The target was a putative 4-hydroxy-4-methyl-2-oxoglutarate aldolase from Pseudomonadota.

Target sequence: MIEDSPTLTLQRNFARPDKVDMSALYNTPTEFIVDCMDGRGSLHHAIKPLLPMESSIVGIAVTCECGPADNLGVLGALDIAQPGDIVVASTDSFMHTAVIGDLVLGMMKNKGVAGFVTDGLVRDLEGIKRLSLPVFCKGITPNSPARSGPATAGLPVNLDSMHISSGDIIVADQTGVVVVPLGQLNTVKNKIDRVKSSEATLQQAVESGLILPPFYKEIVDTGKVIELTP

Starting minibinder sequence: PPEFLRRLNRALDEIVPEEHRGKREALKRFMAENAPYVRAGLDQKGGNVRILAHVLWHYFARGKRHKITRLLRLAYRKYREKYQ

Here is the predicted structure of the unmutated complex.
Amino acid sequence: MIEDSPTLTLQRNFARPDKVDMSALYNTPTEFIVDCMDGRGSLHHAIKPLLPMESSIVGIAVTCECGPADNLGVLGALDIAQPGDIVVASTDSFMHTAVIGDLVLGMMKNKGVAGFVTDGLVRDLEGIKRLSLPVFCKGITPNSPARSGPATAGLPVNLDSMHISSGDIIVADQTGVVVVPLGQLNTVKNKIDRVKSSEATLQQAVESGLILPPFYKEIVDTGKVIELTP
Amino acid sequence: PPEFLRRLNRALDEIVPEEHRGKREALKRFMAENAPYVRAGLDQKGGNVRILAHVLWHYFARGKRHKITRLLRLAYRKYREKYQ
Repeated sequence: MIEDSPTLTLQRNFARPDKVDMSALYNTPTEFIVDCMDGRGSLHHAIKPLLPMESSIVGIAVTCECGPADNLGVLGALDIAQPGDIVVASTDSFMHTAVIGDLVLGMMKNKGVAGFVTDGLVRDLEGIKRLSLPVFCKGITPNSPARSGPATAGLPVNLDSMHISSGDIIVADQTGVVVVPLGQLNTVKNKIDRVKSSEATLQQAVESGLILPPFYKEIVDTGKVIELTP
Repeated sequence: PPEFLRRLNRALDEIVPEEHRGKREALKRFMAENAPYVRAGLDQKGGNVRILAHVLWHYFARGKRHKITRLLRLAYRKYREKYQ
């Protein structure tokens, strides 16, 4: 028997990273995480912190697919989420209604959710300011969503063509949001000290007066370079 | 054409850029061919013609007609259960 799509599909169980492995990402700039992944992993630049942040957050993604003009998936993700998780909501970048307001964000805070990330819009700015819960979104609108589905929670989603599974690690700060796939956590963990050390060395050189990075000279020495004359 | 479709067509004329008028007119034809399902979809959005127009255009412009079908079939099932 073939039936129409269900109103809501829930996957409550998914692989989660070890907390010890995740701790390597704490207090690490999102840029360094991206460098550990060869320049990859950042969500779209338009997904920005709604309010100023002085620190970063790290948490396990609980993903939901809401689609345009609907937030049933967010409620499913809230049902699944554990303390410290970060809810990641796909609206397929719908720019004409909000996916969440301050009341549902307040319920997320009550459950110990560490942050909310969406490719969509949010509402109730004054109420959100009172929560101190980090919110990453593409903007603000007063328009409310429906709750009719079809929706998913716990299943993989895409935000701006970036594939995200529940259980992946979210690292987010004032610069933006980075997704570390669960399968790449050990790679990032093993590279992060080298990335930090390399950055510190170059920063020290710049503070001491470095004008051109050594890799530029290497490019000039080994590459095809054309010098134009007047 | 039924009144709700005339309202939806006008909303599409207002929200869809002129450079996409071919797809806009194709969506109008799709809505006319699936009028009972579109009516049910409008009911699920509280009668908000502009929001439904945005939702339908969002998927149609992106070549995701299967998402429209899923959404409208669910709406139609709920509509029949509510009024049948």

All structures and rankings here were predicted by computer, and none was measured in an experiment.

## Mutant 1: Q44K

Q44, on the binder's second helix, rested against the target's S148. With lysine in its place, the mutant ranked lower than the starting design, which was kept. The mutant could not be placed reliably on the target, so there were no trustworthy contacts to explain the drop.

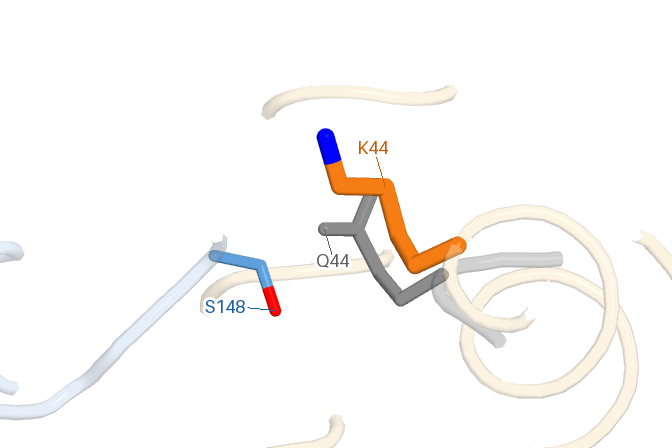
Q44K beside the target's S148, with the old side chain in gray, the new one in orange and the target in blue. These views use one predicted model apiece and draw its polar contacts as dashes; the discussion ignores those that don't recur across predictions.

## Mutant 2: K78Q

On the binder's fourth helix, K78 formed a hydrogen bond to the target backbone at S148. Changing it to glutamine gave a mutant that ranked higher and became the best design so far.

Q78 made the same backbone bond, while the binder's R70 lost its hydrogen bond to the target's S5. The contacts alone did not explain the gain. Possibly a neutral amide suited the site because it costs less to strip of water than a charged amine.

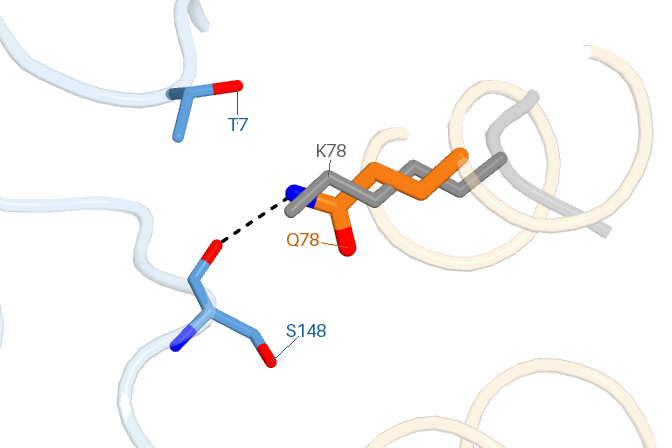
K78Q with the target's T7 and S148.

## Mutant 3: R73H

Histidine replaced R73, a fourth-helix residue that formed a salt bridge with the target's D4. The ranking stayed about the same, and the mutation was not carried forward.

H73 packed against D4 and hydrogen-bonded to it, and the binder's R77 took over the salt bridge. A neighbor one helical turn away may thus have covered for the missing charge.

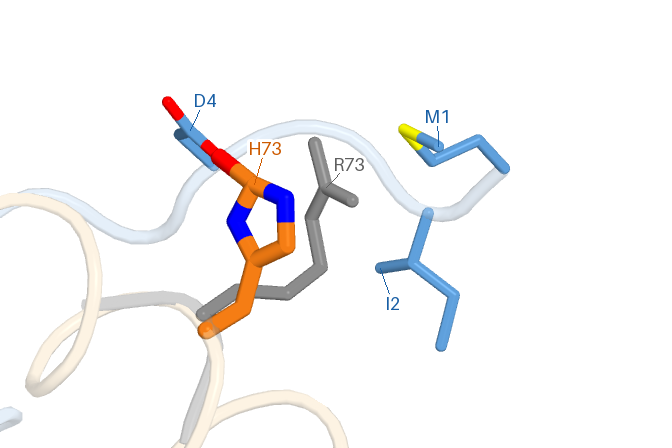
R73H near the target's M1, I2 and D4.

## Mutant 4: Y59R

Y59, on the binder's third helix, lay against the target's P68. An arginine here ranked about level with the best design so far, so tyrosine stayed.

R59 still packed against P68 and added a salt bridge to the target's D92. However, D92 lost its salt bridge with the binder's K64 and its side-chain hydrogen bond with the binder's H58. The acid appeared to have traded partners for no net benefit.

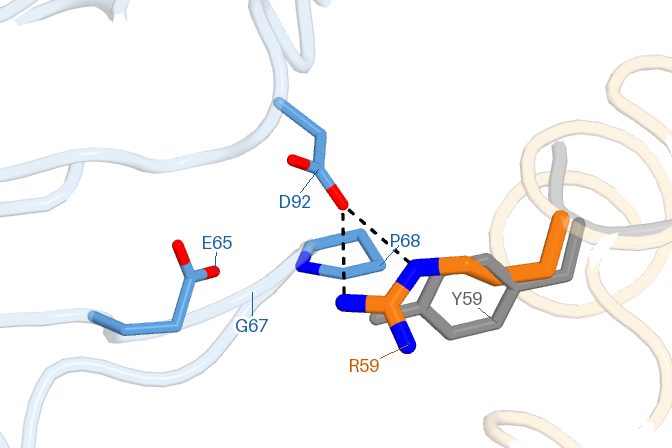
Y59R with the target's E65, G67, P68 and D92.

## Mutant 5: K45Y

The second helix's K45, which donated a hydrogen bond to the target backbone at A69, was changed to tyrosine. This mutant ranked higher, making K45Y/K78Q the best design so far.

Y45 lay against the target's A69 and A146. Elsewhere, the binder's Q44 gained a hydrogen bond to the target's S148, and the binder's R70 regained its bond to the target's S5. Alanines offer small nonpolar surfaces that an aromatic ring can cover, and that packing was probably worth more than the lysine's hydrogen bond.

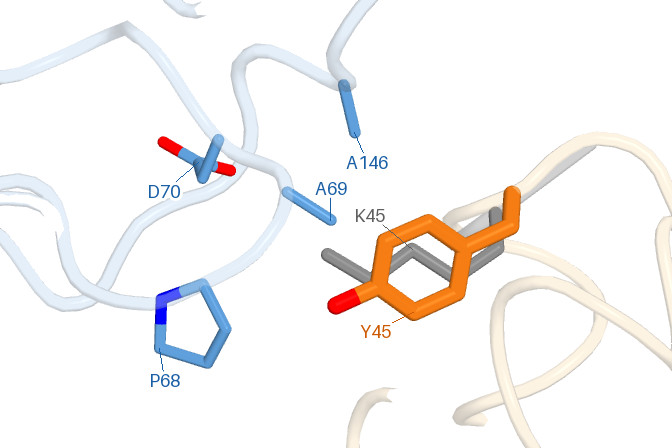
K45Y among the target's P68, A69, D70 and A146.

## Mutant 6: L74Q

L74, on the fourth helix, nestled against the target's T7, G149 and P150. Substituting glutamine, similar in size but polar, produced a mutant that ranked far lower and was dropped.

Q74 still touched P150 and hydrogen-bonded to the target backbone at S148, but no longer packed against T7 or G149. The binder's R70 also settled against the target's S5. The new contacts probably could not repay the cost of putting an amide where a hydrophobic side chain had fitted.

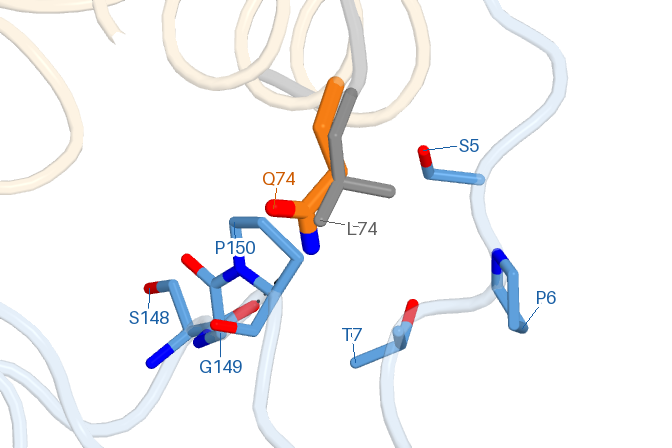
L74Q with the target's S5, P6, T7, S148, G149 and P150.

## Mutant 7: Q44K

Q44K was now made in the K45Y/K78Q background, where Q44 both touched the target's S148 and hydrogen-bonded to it. The mutant ranked higher, and Q44K/K45Y/K78Q became the best design so far.

K44 formed a salt bridge with the target's D70, packed against its A146, and hydrogen-bonded to S148 and the backbone of G149. The same mutation had ranked lower in the starting design, which still carried K45 and K78. Removing those positive charges, or adding the Y45 ring, may have let K44 settle, but the mutants did not separate these possibilities. A mutation's value depended on the sequence around it.

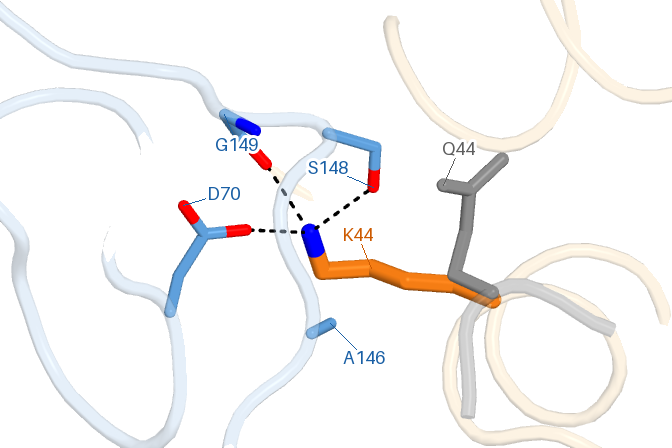
Q44K with the target's D70, A146, S148 and G149.

## Mutant 8: R73L

In the best design so far, the binder's R73 only grazed the target's I2 and D4. Leucine left the ranking essentially unchanged and was not adopted. L73 just brushed I2, which suggested that this position lay at the rim of the interface and contributed little.

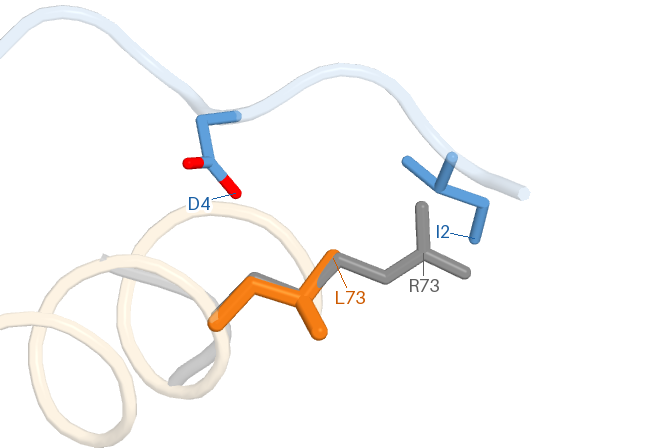
R73L near the target's I2 and D4.

## Mutant 9: P36E

P36 sat in the binder's second helix and had no lasting contact with the target. The glutamate mutant ranked about the same, and proline was retained. E36 did not engage the target either. Replacing a proline can stabilize a helix, but any such effect did not show in the ranking.

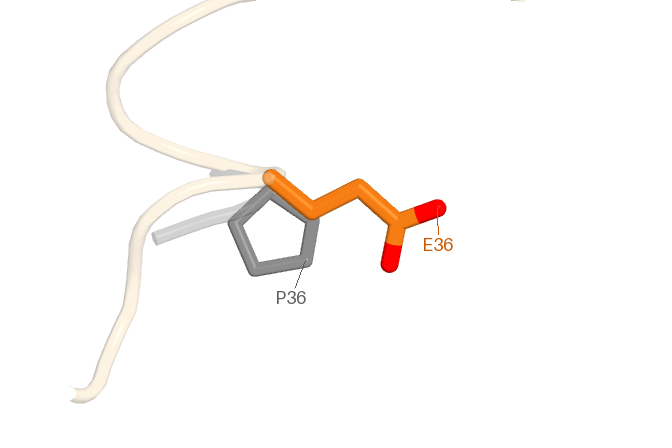
P36E, with no target residue close enough to draw.

## Mutant 10: K44D

Aspartate reversed the charge of the binder's K44, which paired with the target's D70 and also contacted its A146, S148 and G149. The result ranked far lower, so lysine stayed.

D44 kept only the hydrogen bond to S148, and the binder's L71 came away from the target's P150. Aspartate was probably too short to reach the other partners, and its charge would be expected to repel D70.

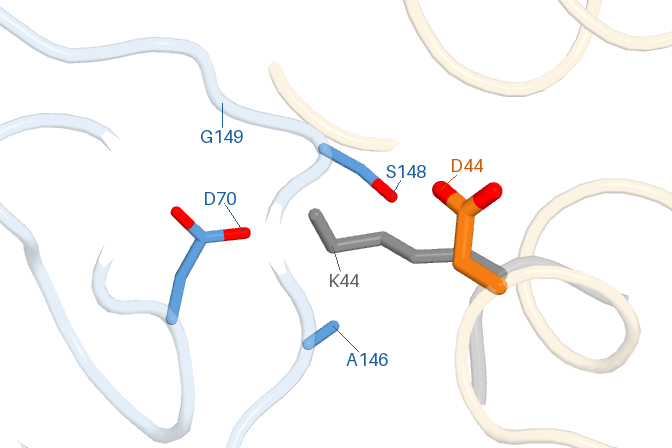
K44D with the target's D70, A146, S148 and G149.

## Mutant 11: L74V

The binder's L74, packed against the target's T7, G149 and P150, was shortened to valine. This mutant ranked about even with the best design so far and was set aside.

V74 touched the target's S5 and P150, and the binder's R70 also came to rest on P150. Taken with L74Q, this suggested that nonpolar character mattered more here than exact size, perhaps helped by R70 covering some of the vacated surface.

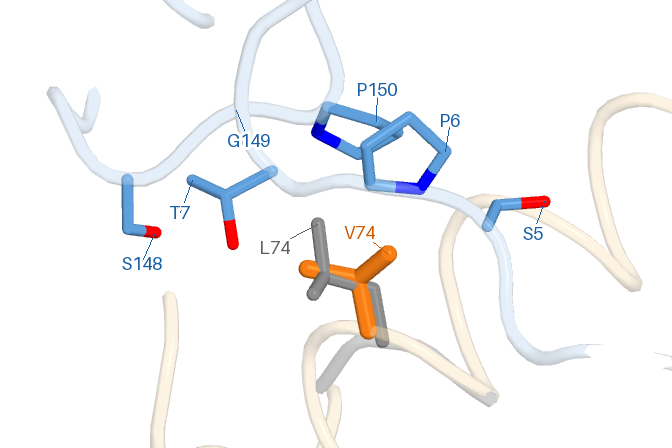
L74V with the target's S5, P6, T7, S148, G149 and P150.

## Mutant 12: A32K

Lysine replaced A32, a second-helix residue without a consistent partner on the target. The ranking hardly moved, and alanine was kept. Despite its length, K32 found no partner either, presumably because it lay too far from the interface.

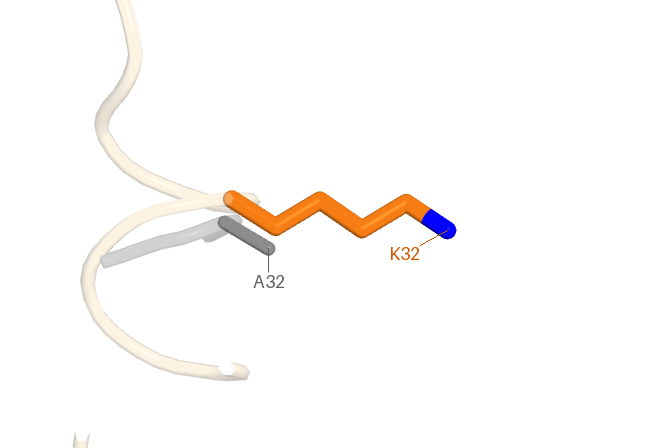
A32K, with no target residue within drawing range.

## Mutant 13: R39E

R39, also on the second helix and also lacking a stable target contact, was changed to glutamate. The mutant ranked neither clearly higher nor lower and was not taken further.

E39 remained unengaged, although the binder's R73 now leaned on the target's D4. The contrast with K44D suggested that the location of a charge mattered more than the binder's overall charge.

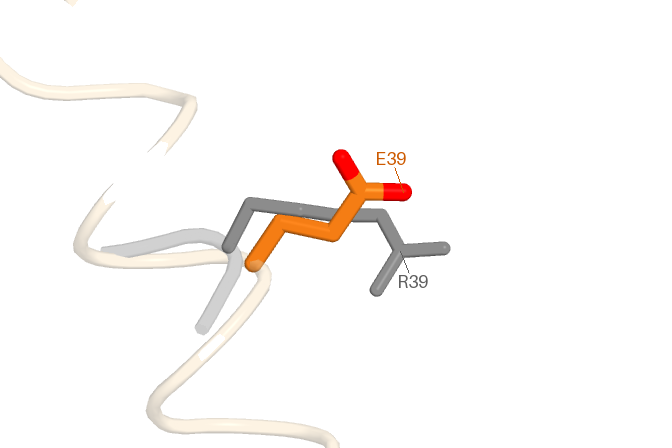
R39E, with no target residue near enough to show.

## Mutant 14: H54Q

On the third helix, H54 packed against the target's F94 and H96 and hydrogen-bonded to the latter. Glutamine ranked about the same, so histidine remained.

Q54 reproduced those contacts. Glutamine and histidine have similar reach and can each donate and accept hydrogen bonds, which likely explained why one could stand in for the other.

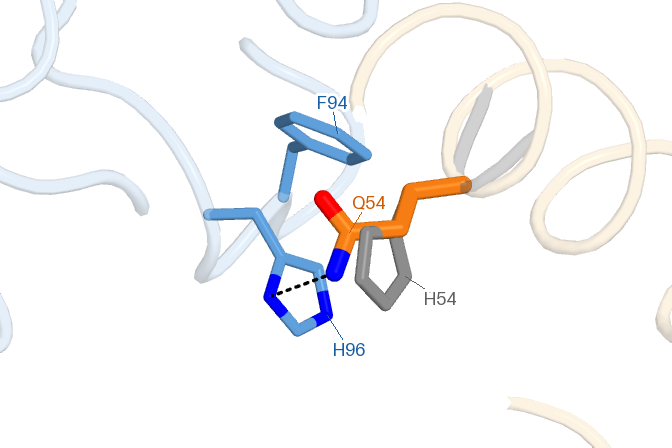
H54Q with the target's F94 and H96.

## Mutant 15: K64N

K64, in the loop between the binder's third and fourth helices, formed a salt bridge with the target's D92. Swapping it for asparagine made no real difference to the ranking, and the mutation was left behind.

The shorter N64 had no persistent contact with the target. Salt bridges exposed to water often contribute little, and this may have been such a case.

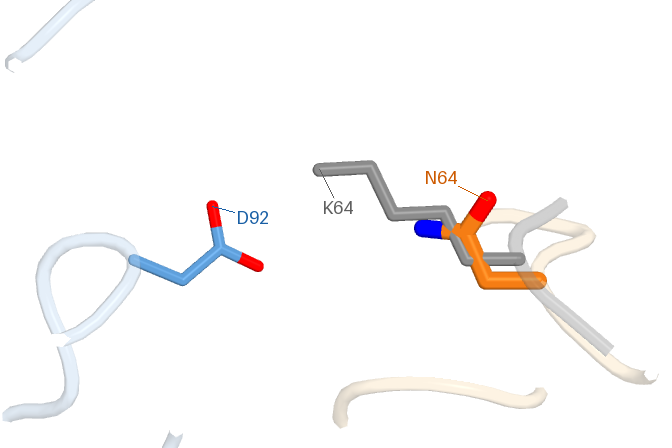
K64N near the target's D92.

## Mutant 16: Q78R

The binder's Q78, hydrogen-bonded to the target backbone at S148, was changed to arginine. This mutant ranked lower, and glutamine stayed.

R78 rested against S148 without the backbone bond, and the binder's K44 lost its own hydrogen bond to that serine. A bulky cation may have crowded or repelled K44. Glutamine had now outranked both lysine and arginine here, consistent with a preference for a neutral side chain.

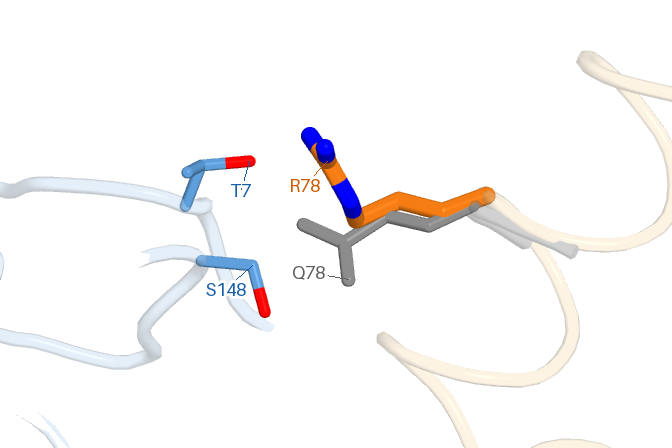
Q78R with the target's T7 and S148.

## Mutant 17: K64Q

Glutamine replaced the binder's K64, the loop residue paired with the target's D92. The ranking was about unchanged, and lysine was kept. Q64 made only glancing contact with D92, supporting the inference from K64N that this salt bridge was dispensable.

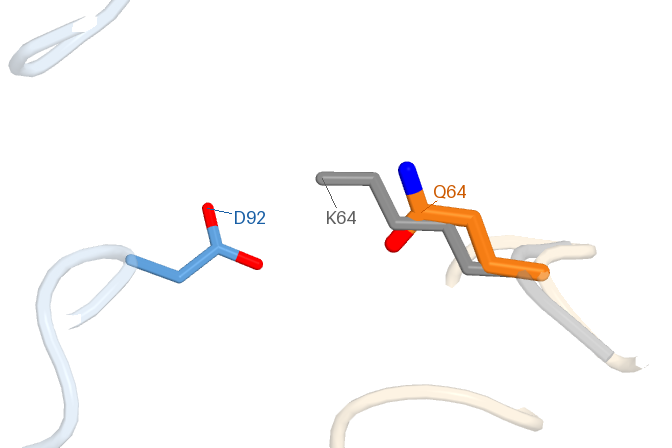
K64Q near the target's D92.

## The best design overall

Q44K/K45Y/K78Q was the best design overall. It ranked far higher than the starting design, and its interface was predicted with confidence.

Final sequence: PPEFLRRLNRALDEIVPEEHRGKREALKRFMAENAPYVRAGLDKYGGNVRILAHVLWHYFARGKRHKITRLLRLAYRQYREKYQ

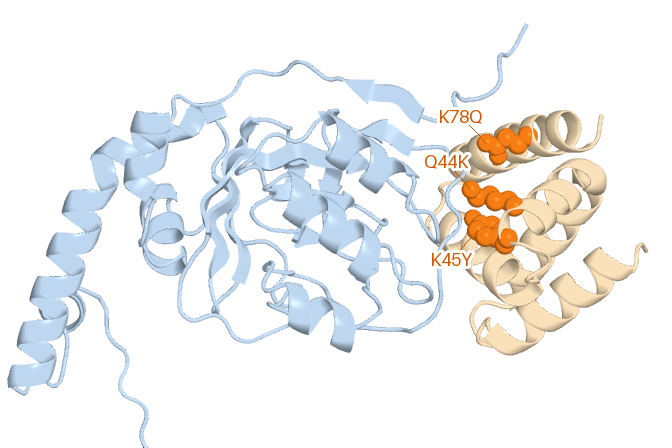
The whole final complex, with the target in pale blue, the binder in pale orange and the side chains of Q44K/K45Y/K78Q as orange spheres.

## What the predictions favored

The modelled site consisted of target loops, and the mutations that moved the ranking clustered around the target's A69, D70 and A146 to P150. At binder position 44, the predictions favored a long, positive side chain reaching D70, though lysine ranked higher only once Y45 and Q78 were present. They favored an aromatic ring at 45 to cover the target's A69 and A146, and a neutral hydrogen-bonding group at 78 for the backbone of its S148. At 74, either leucine or valine supplied a suitable nonpolar surface against the target's P150.

The binder's third helix held another patch, with I51, H54, V55, H58 and Y59 spread over the target's P68, D92, F94, H96 and T97. Glutamine at 54 and arginine at 59 preserved the packing and were tolerated. The binder's I51, V55 and H58 were never varied, nor were its fourth-helix contacts R70, L71 and R77, so their preferences remained unknown. The mutations tried at binder positions 32, 36, 39, 64 and 73 made little difference.

The predictions argued against an acid at binder position 44, a polar amide at 74 and a positive charge at 78. They favored matching each side chain to the local target surface over simply adding hydrogen bonds or salt bridges.